# Fitting a minibinder to a glutaredoxin-related protein

A phenylalanine sits beside a tyrosine on a loop of our target, a glutaredoxin-related protein from Pseudomonadota. Its ring is a landmark of the site approached here by variants of a 64-residue minibinder. Every structure and binding outcome below comes from computational prediction, not measurement.

Target sequence: MTRPLLDQARIHPAALAQISTYHTHLIAEVEAAVAANKVVVVGMGLNPFPAKARKILERNGTPYTYLSYGNYFSSWRPRLALKLWSGWSTFPMIFVNGTLIGGATDLQKLIDSGEFARLLG

Starting binder: MSEEERAVQRVFNELEPDEQRKLARAAAGMLREVRAEARRTGLPEDEAFRIMLRLIAPDMFEGN

Predicted starting complex, target first:
């Protein structure tokens, strides 16, 4: 199963150049954090769900790295770049050993089922 | 209550008190910008607020 994604061959080179530089520093930061840490939570300020995810991880005894980008009233375009990159349209975006598992609700479900422990390895 | 107002209230209600205060301060800044823009353009303030919120805070209309 593959997610719908416009093939690069169908993107004019001038447009691709613009896409390839759209707020990519944040993407590089997230990729570096994911490469270096088992659990990464990517969130934003003033949003209760990233905080909920962090509390779930703390209650579960799981170390994590937190990256936060702006809040509801700032930096929405850089956050859009992250959504376009990951395909996930909300915050938080939670990564376990490089795998995007979803948000806070998804995290809780995986812990409750025992699958989170398996993903951690 | 408008969809925009419900979204703001939902977020506010789920925050701890210190974050509620931070949201209120950020919202006050947005309201100042909205009032200034409404005066320049003649757009009703409540309509300007709804438009501005959708443009600059789209994440407020999503959950998870």
């Amino acid at each position: 199963m593959t997610r719908p994604l416009l093939d690069q061959a169908r993107i004019h080179p001038a447009a691709l150049a613009q896409i390839s530089t759209y707020h990519t520093h944040l993407i590089a930061e997230v990729e570096a954090a994911v490469a270096a840490n088992k659990v990464v939570v990517v969130g934003m300020g003033l949003n209760p769900f990233p905080a909920k995810a962090r509390k779930i991880l703390e209650r579960n005894g799981t170390p994590y790295t937190y990256l936060s980008y702006g809040n509801y009233f700032s930096s929405w375009r850089p956050r859009l770049a992250l959504k376009l990159w990951s395909g996930w349209s909300t915050f938080p975006m939670i990564f376990v050993n490089g795998t995007l598992i979803g948000g806070a609700t998804d995290l809780q479900k995986l812990i409750d089922s025992g699958e989170f422990a398996r993903l951690l390895g | 209550m408008s969809e925009e107002e419900r979204a703001v209230q939902r977020v506010f209600n789920e925050l701890e008190p210190d974050e509620q205060r931070k949201l209120a301060r950020a919202a006050a800044g947005m309201l100042r910008e909205v009032r200034a823009e409404a005066r320049r353009t003649g757009l009703p303030e409540d309509e300007a607020f709804r438009i501005m919120l959708r443009l600059i805070a789209p994440d407020m209309f999503e959950g998870n």

That ring is the target's Phe73. Its loop neighbor is Tyr72, and the site also includes Leu46, Pro48, Trp76 and the positively charged Arg79 and Lys83. Each variant changes the baseline, meaning the best binder so far.

## Helix 3 and the tail

Q: What happens on changing isoleucine 56 to phenylalanine, in the binder's third helix?

A: The variant scores about level with the baseline, which stays. Isoleucine only grazes the target's Tyr72, Phe73 and Trp76, and phenylalanine merely brushes Tyr72 and Trp76. Binder Met60 picks up contact with Phe73, to no evident benefit.

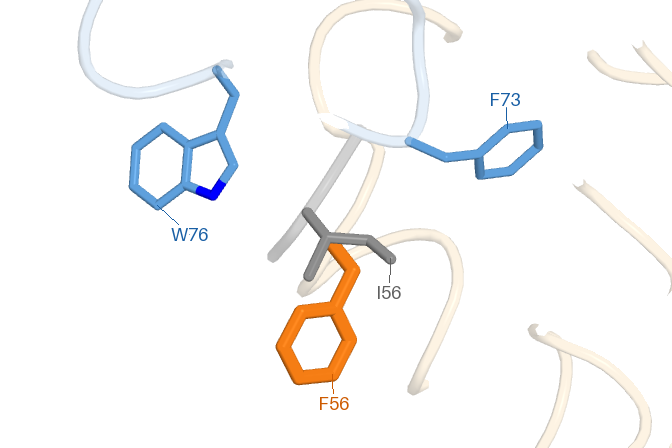
Isoleucine 56 (gray) to phenylalanine (orange), with target Phe73 and Trp76 in blue. Dashes in these pictures mark polar contacts in a single prediction; the description keeps to bonds found in a majority of the models.

Q: How about alanine 57 to tryptophan, in the tail loop after that helix?

A: This is predicted to impair binding, so alanine stays. Its methyl group nestles against target Tyr72 and Phe73, whereas the tryptophan variant cannot be placed reliably. There may be too little room for a double ring.

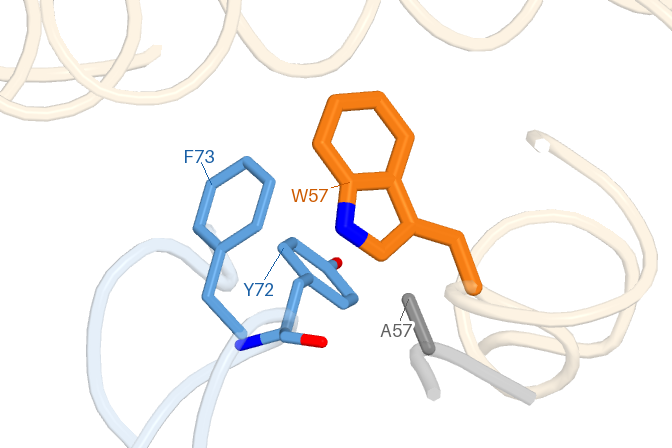
Alanine 57 to tryptophan, beside target Tyr72 and Phe73.

Q: Further along the tail, what does glutamate 62 to proline do?

A: It scores below the baseline and is dropped. Glutamate rests against target Thr90, but with proline the binding arrangement is uncertain. Proline restricts the backbone, perhaps preventing a shape the tail needs.

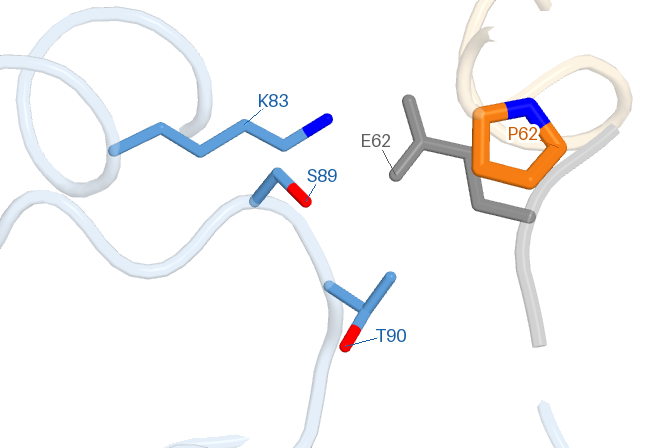
Glutamate 62 to proline, with target Lys83, Ser89 and Thr90.

## Helices 1 and 2 and the tail's tip

Q: In helix 1, how does valine 11 to leucine fare?

A: It is inferior by the score, and valine remains. Valine lies against target Tyr72, while leucine yields no dependable model of the contact. The longer side chain may fit poorly here.

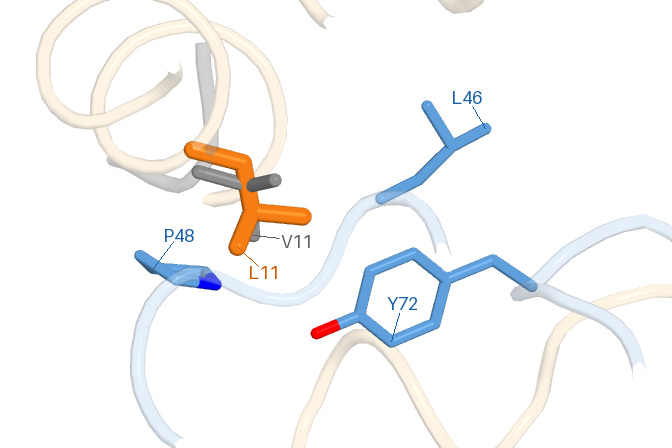
Valine 11 to leucine, with target Leu46, Pro48 and Tyr72.

Q: In helix 2, what comes of changing leucine 23 to phenylalanine?

A: It is predicted to strengthen binding greatly and becomes the baseline. Leucine contacts target Phe73, while phenylalanine reaches both Phe73 and Leu46. The broad ring plausibly joins these hydrophobic surfaces into one buried patch. Elsewhere, binder Met60 meets target Phe73 and binder Asn64 meets target Phe49, although Asn64 loses its backbone hydrogen bond to target Ala104 and binder Lys22 leaves Leu46.

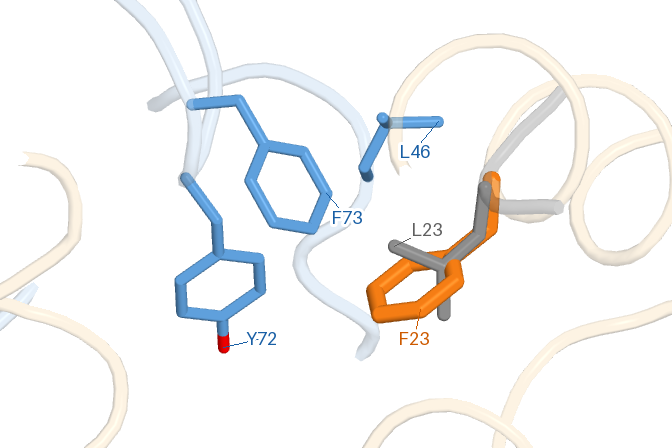
Leucine 23 to phenylalanine, with target Leu46, Tyr72 and Phe73.

Q: What about valine 11 to threonine together with asparagine 64 to glutamine, at the tail's tip?

A: The pair scores far below the baseline and is discarded. Position 11 still touches target Tyr72 and position 64 still touches target Phe49, so the contacts offer no explanation. Threonine adds polarity and glutamine adds length, but neither can be blamed separately.

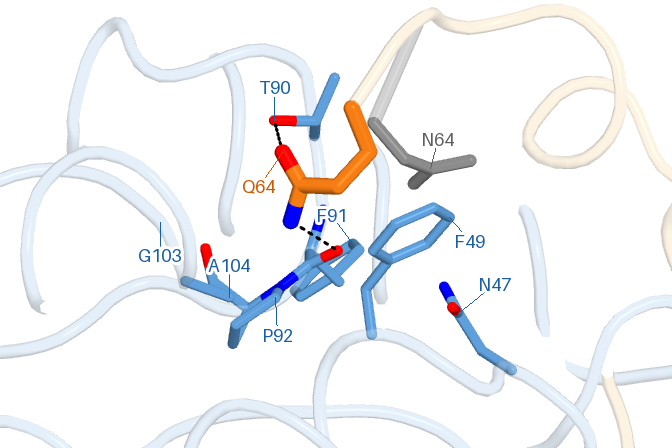
Asparagine 64 to glutamine, among target residues including Phe49, Thr90 and Ala104.

## Around the target's Trp76 and Pro48

Q: What is the effect of leucine 55 to isoleucine, in helix 3?

A: Predicted binding is essentially unchanged, and leucine stays. Its backbone hydrogen bond to target Trp76 gives way to a glancing contact, suggesting that this bond contributes little.

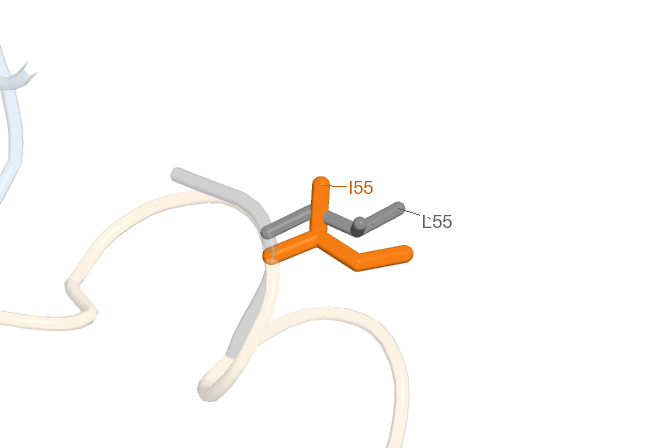
Leucine 55 to isoleucine, with no target residue near enough to draw.

Q: And glutamate 14 to methionine, in helix 1?

A: This change is predicted to improve binding and is kept. Glutamate touches target Pro48 and forms a salt bridge with target Lys52. Methionine gives up the bridge but covers both Pro48 and neighboring Phe49. Hydrophobic burial may be worth more here than a charge pair competing with water.

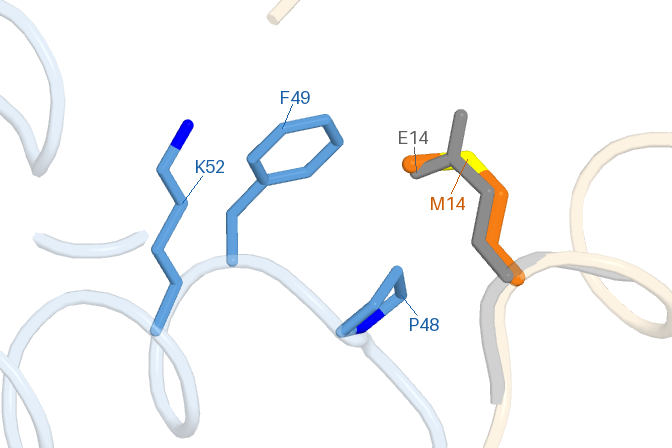
Glutamate 14 to methionine, with target Pro48, Phe49 and Lys52.

Q: Back in the tail, how does proline 58 to isoleucine do?

A: It is predicted to weaken binding sharply and is set aside. Proline leans on target Trp76, while isoleucine finds no lasting partner. The binder's Leu55, Ala57 and Met60 also lose their respective interactions with target Trp76, Tyr72 and Phe73. New contacts from binder Glu19, Phe23 and Ile56 apparently fail to compensate. Branching next to the backbone may distort the loop.

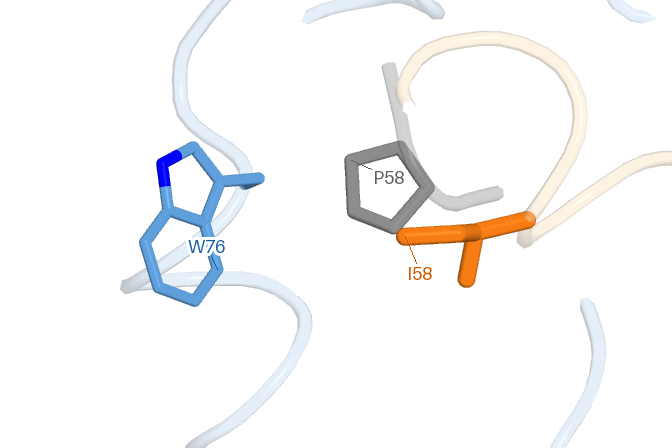
Proline 58 to isoleucine, beside target Trp76.

## Helix 2 along the target's Phe73 and Leu46

Q: What follows from changing methionine 30 to phenylalanine?

A: The variant is superior by the score and takes over as baseline. Both side chains meet target Phe73, so ring-against-ring packing may suit this spot better than a flexible chain. The gain comes despite binder Ile56 losing Phe73 and binder Ala57 losing target Tyr72.

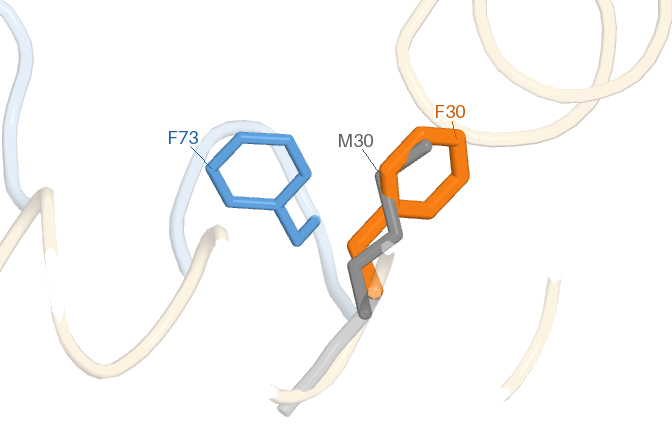
Methionine 30 to phenylalanine, beside target Phe73.

Q: What does the charge reversal of glutamate 19 to lysine do?

A: It makes no clear difference to the score and is not adopted. Either residue only skims target Leu46, so the sign of the charge seems unimportant.

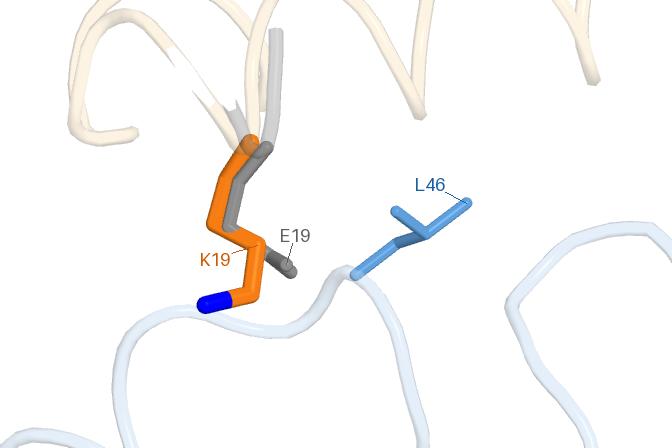
Glutamate 19 to lysine, near target Leu46.

Q: How do glutamate 19 to valine and alanine 27 to tyrosine fare together?

A: They score above the baseline, and both carry forward. Valine settles onto target Leu46, which glutamate hardly reaches, and tyrosine replaces a methyl group with a ring against target Phe73. Binder Ile56 and Ala57 gain contact with target Trp76 and Phe73 respectively, and binder Glu62 gains a hydrogen bond to target Ser89. Fuller hydrophobic coverage is a plausible cause, but the credit cannot be divided.

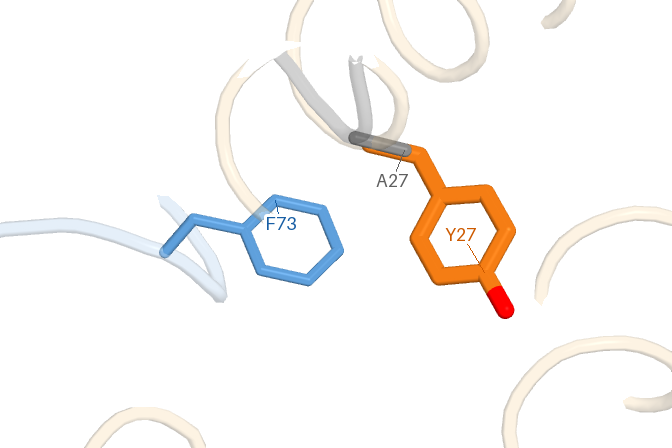
Alanine 27 to tyrosine, beside target Phe73.

## Helix 3 and the tail near the target's positive patch

Q: What happens with aspartate 59 to leucine, in the tail?

A: It is far inferior by the score, so aspartate stays. Aspartate forms salt bridges with target Arg79 and Lys83 while touching Met44 and Tyr72. Leucine contacts target Trp76 instead. Binder Glu62 now pairs with Arg79, but binder Ile56, Ala57 and Met60 lose aromatic contacts. The aspartate's charge probably anchors the whole loop.

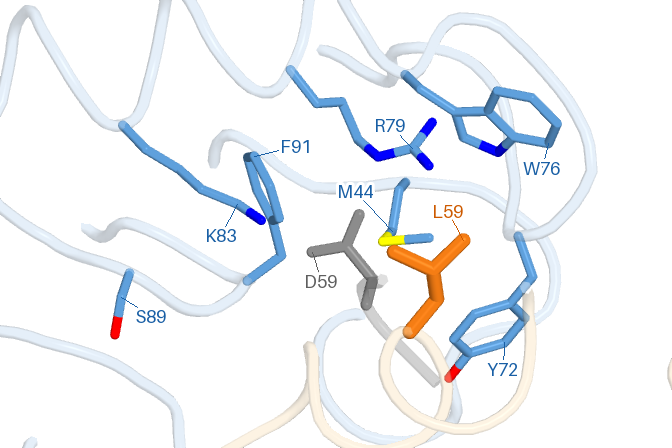
Aspartate 59 to leucine, among target residues including Met44, Tyr72, Trp76, Arg79 and Lys83.

Q: What about leucine 53 to tyrosine, in helix 3?

A: This is predicted to impair binding severely and is dropped. Leucine lightly brushes target Phe73, and tyrosine has no consistent target partner. Binder Glu62 loses its hydrogen bond to target Ser89, while binder Leu55 makes a backbone one to target Trp76. These shifts hardly explain so large a fall, which might reflect disturbed packing within the binder.

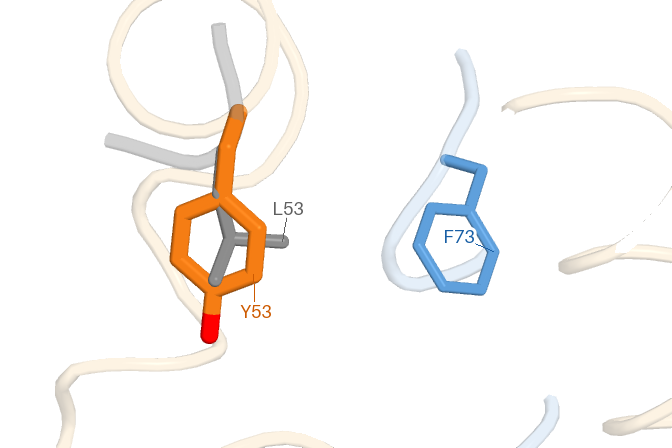
Leucine 53 to tyrosine, near target Phe73.

Q: How does proline 58 to glutamine fare in the tail?

A: It is predicted to strengthen binding and joins the baseline. Proline sits against target Trp76, whereas glutamine only grazes Trp76 and Lys83, so direct contacts do not explain the gain. A flexible polar residue may suit this loop better than either rigid proline or branched, hydrophobic isoleucine.

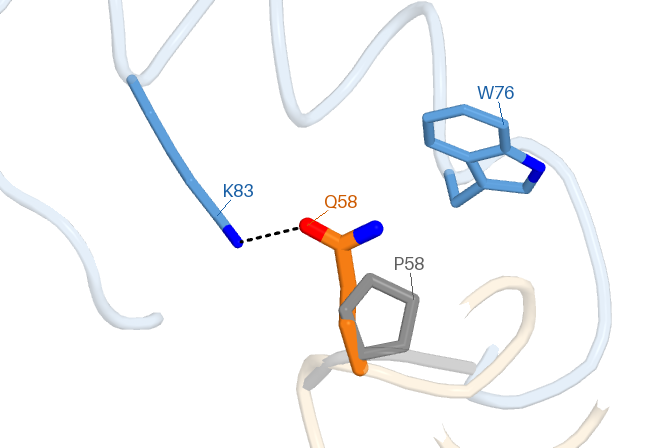
Proline 58 to glutamine, with target Trp76 and Lys83.

Q: And leucine 55 to glutamine, in helix 3?

A: The score holds roughly steady, leaving the baseline in place. Both residues lie against target Trp76, so this contact appears to tolerate a polar side chain.

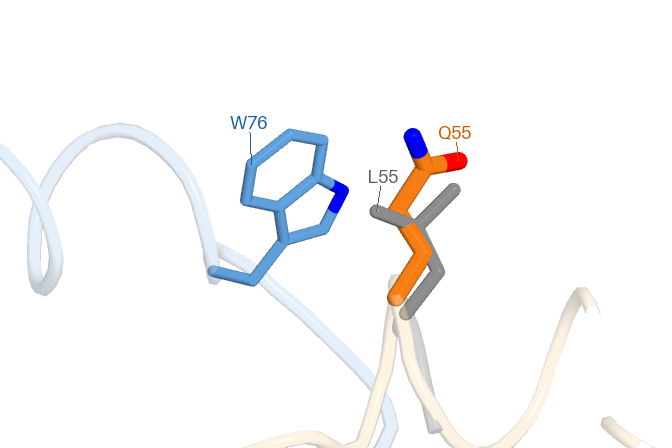
Leucine 55 to glutamine, beside target Trp76.

## The whole interface

The best design scores far above the start and has a confidently predicted interface. It differs from the starting binder by Met14, Val19, Phe23, Tyr27, Phe30 and Gln58.

Final binder: MSEEERAVQRVFNMLEPDVQRKFARAYAGFLREVRAEARRTGLPEDEAFRIMLRLIAQDMFEGN

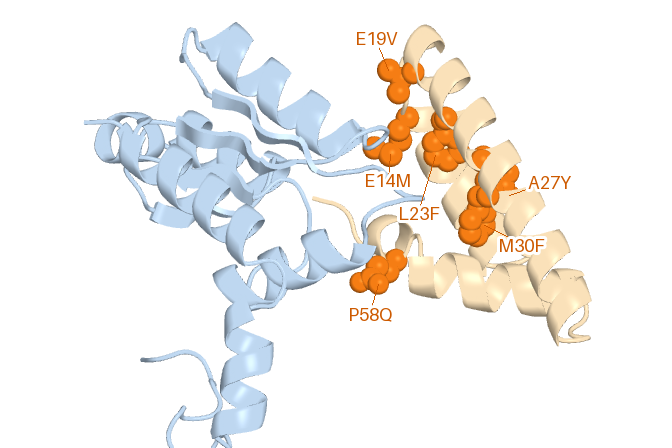
The final complex, with the target pale blue, the binder pale orange and side chains that differ from the start as orange spheres.

The predictions favor an aromatic face on helix 2, with binder Phe23, Tyr27 and Phe30 gathered around target Phe73. Phe23 also reaches target Leu46 and Tyr72. Hydrophobic coverage extends through binder Met14 on target Pro48 and Phe49, and binder Val19 on Leu46, though Val19 and Tyr27 are supported only as a pair.

In the tail, they favor a negative charge at position 59 facing target Arg79 and Lys83, a small residue at 57 and glutamine at 58. Binder Glu62 and Asn64 supply modelled hydrogen bonds, the former to target Ser89 and the latter to target Ala104, Thr105 and Asp106. Binder position 11 does best with valine among the residues tried, while 55 and 56 show some latitude.

The predictions argue against large rings at binder positions 53 and 57, isoleucine at 58, proline at 62, and trading the charge at 59 for a hydrophobic side chain.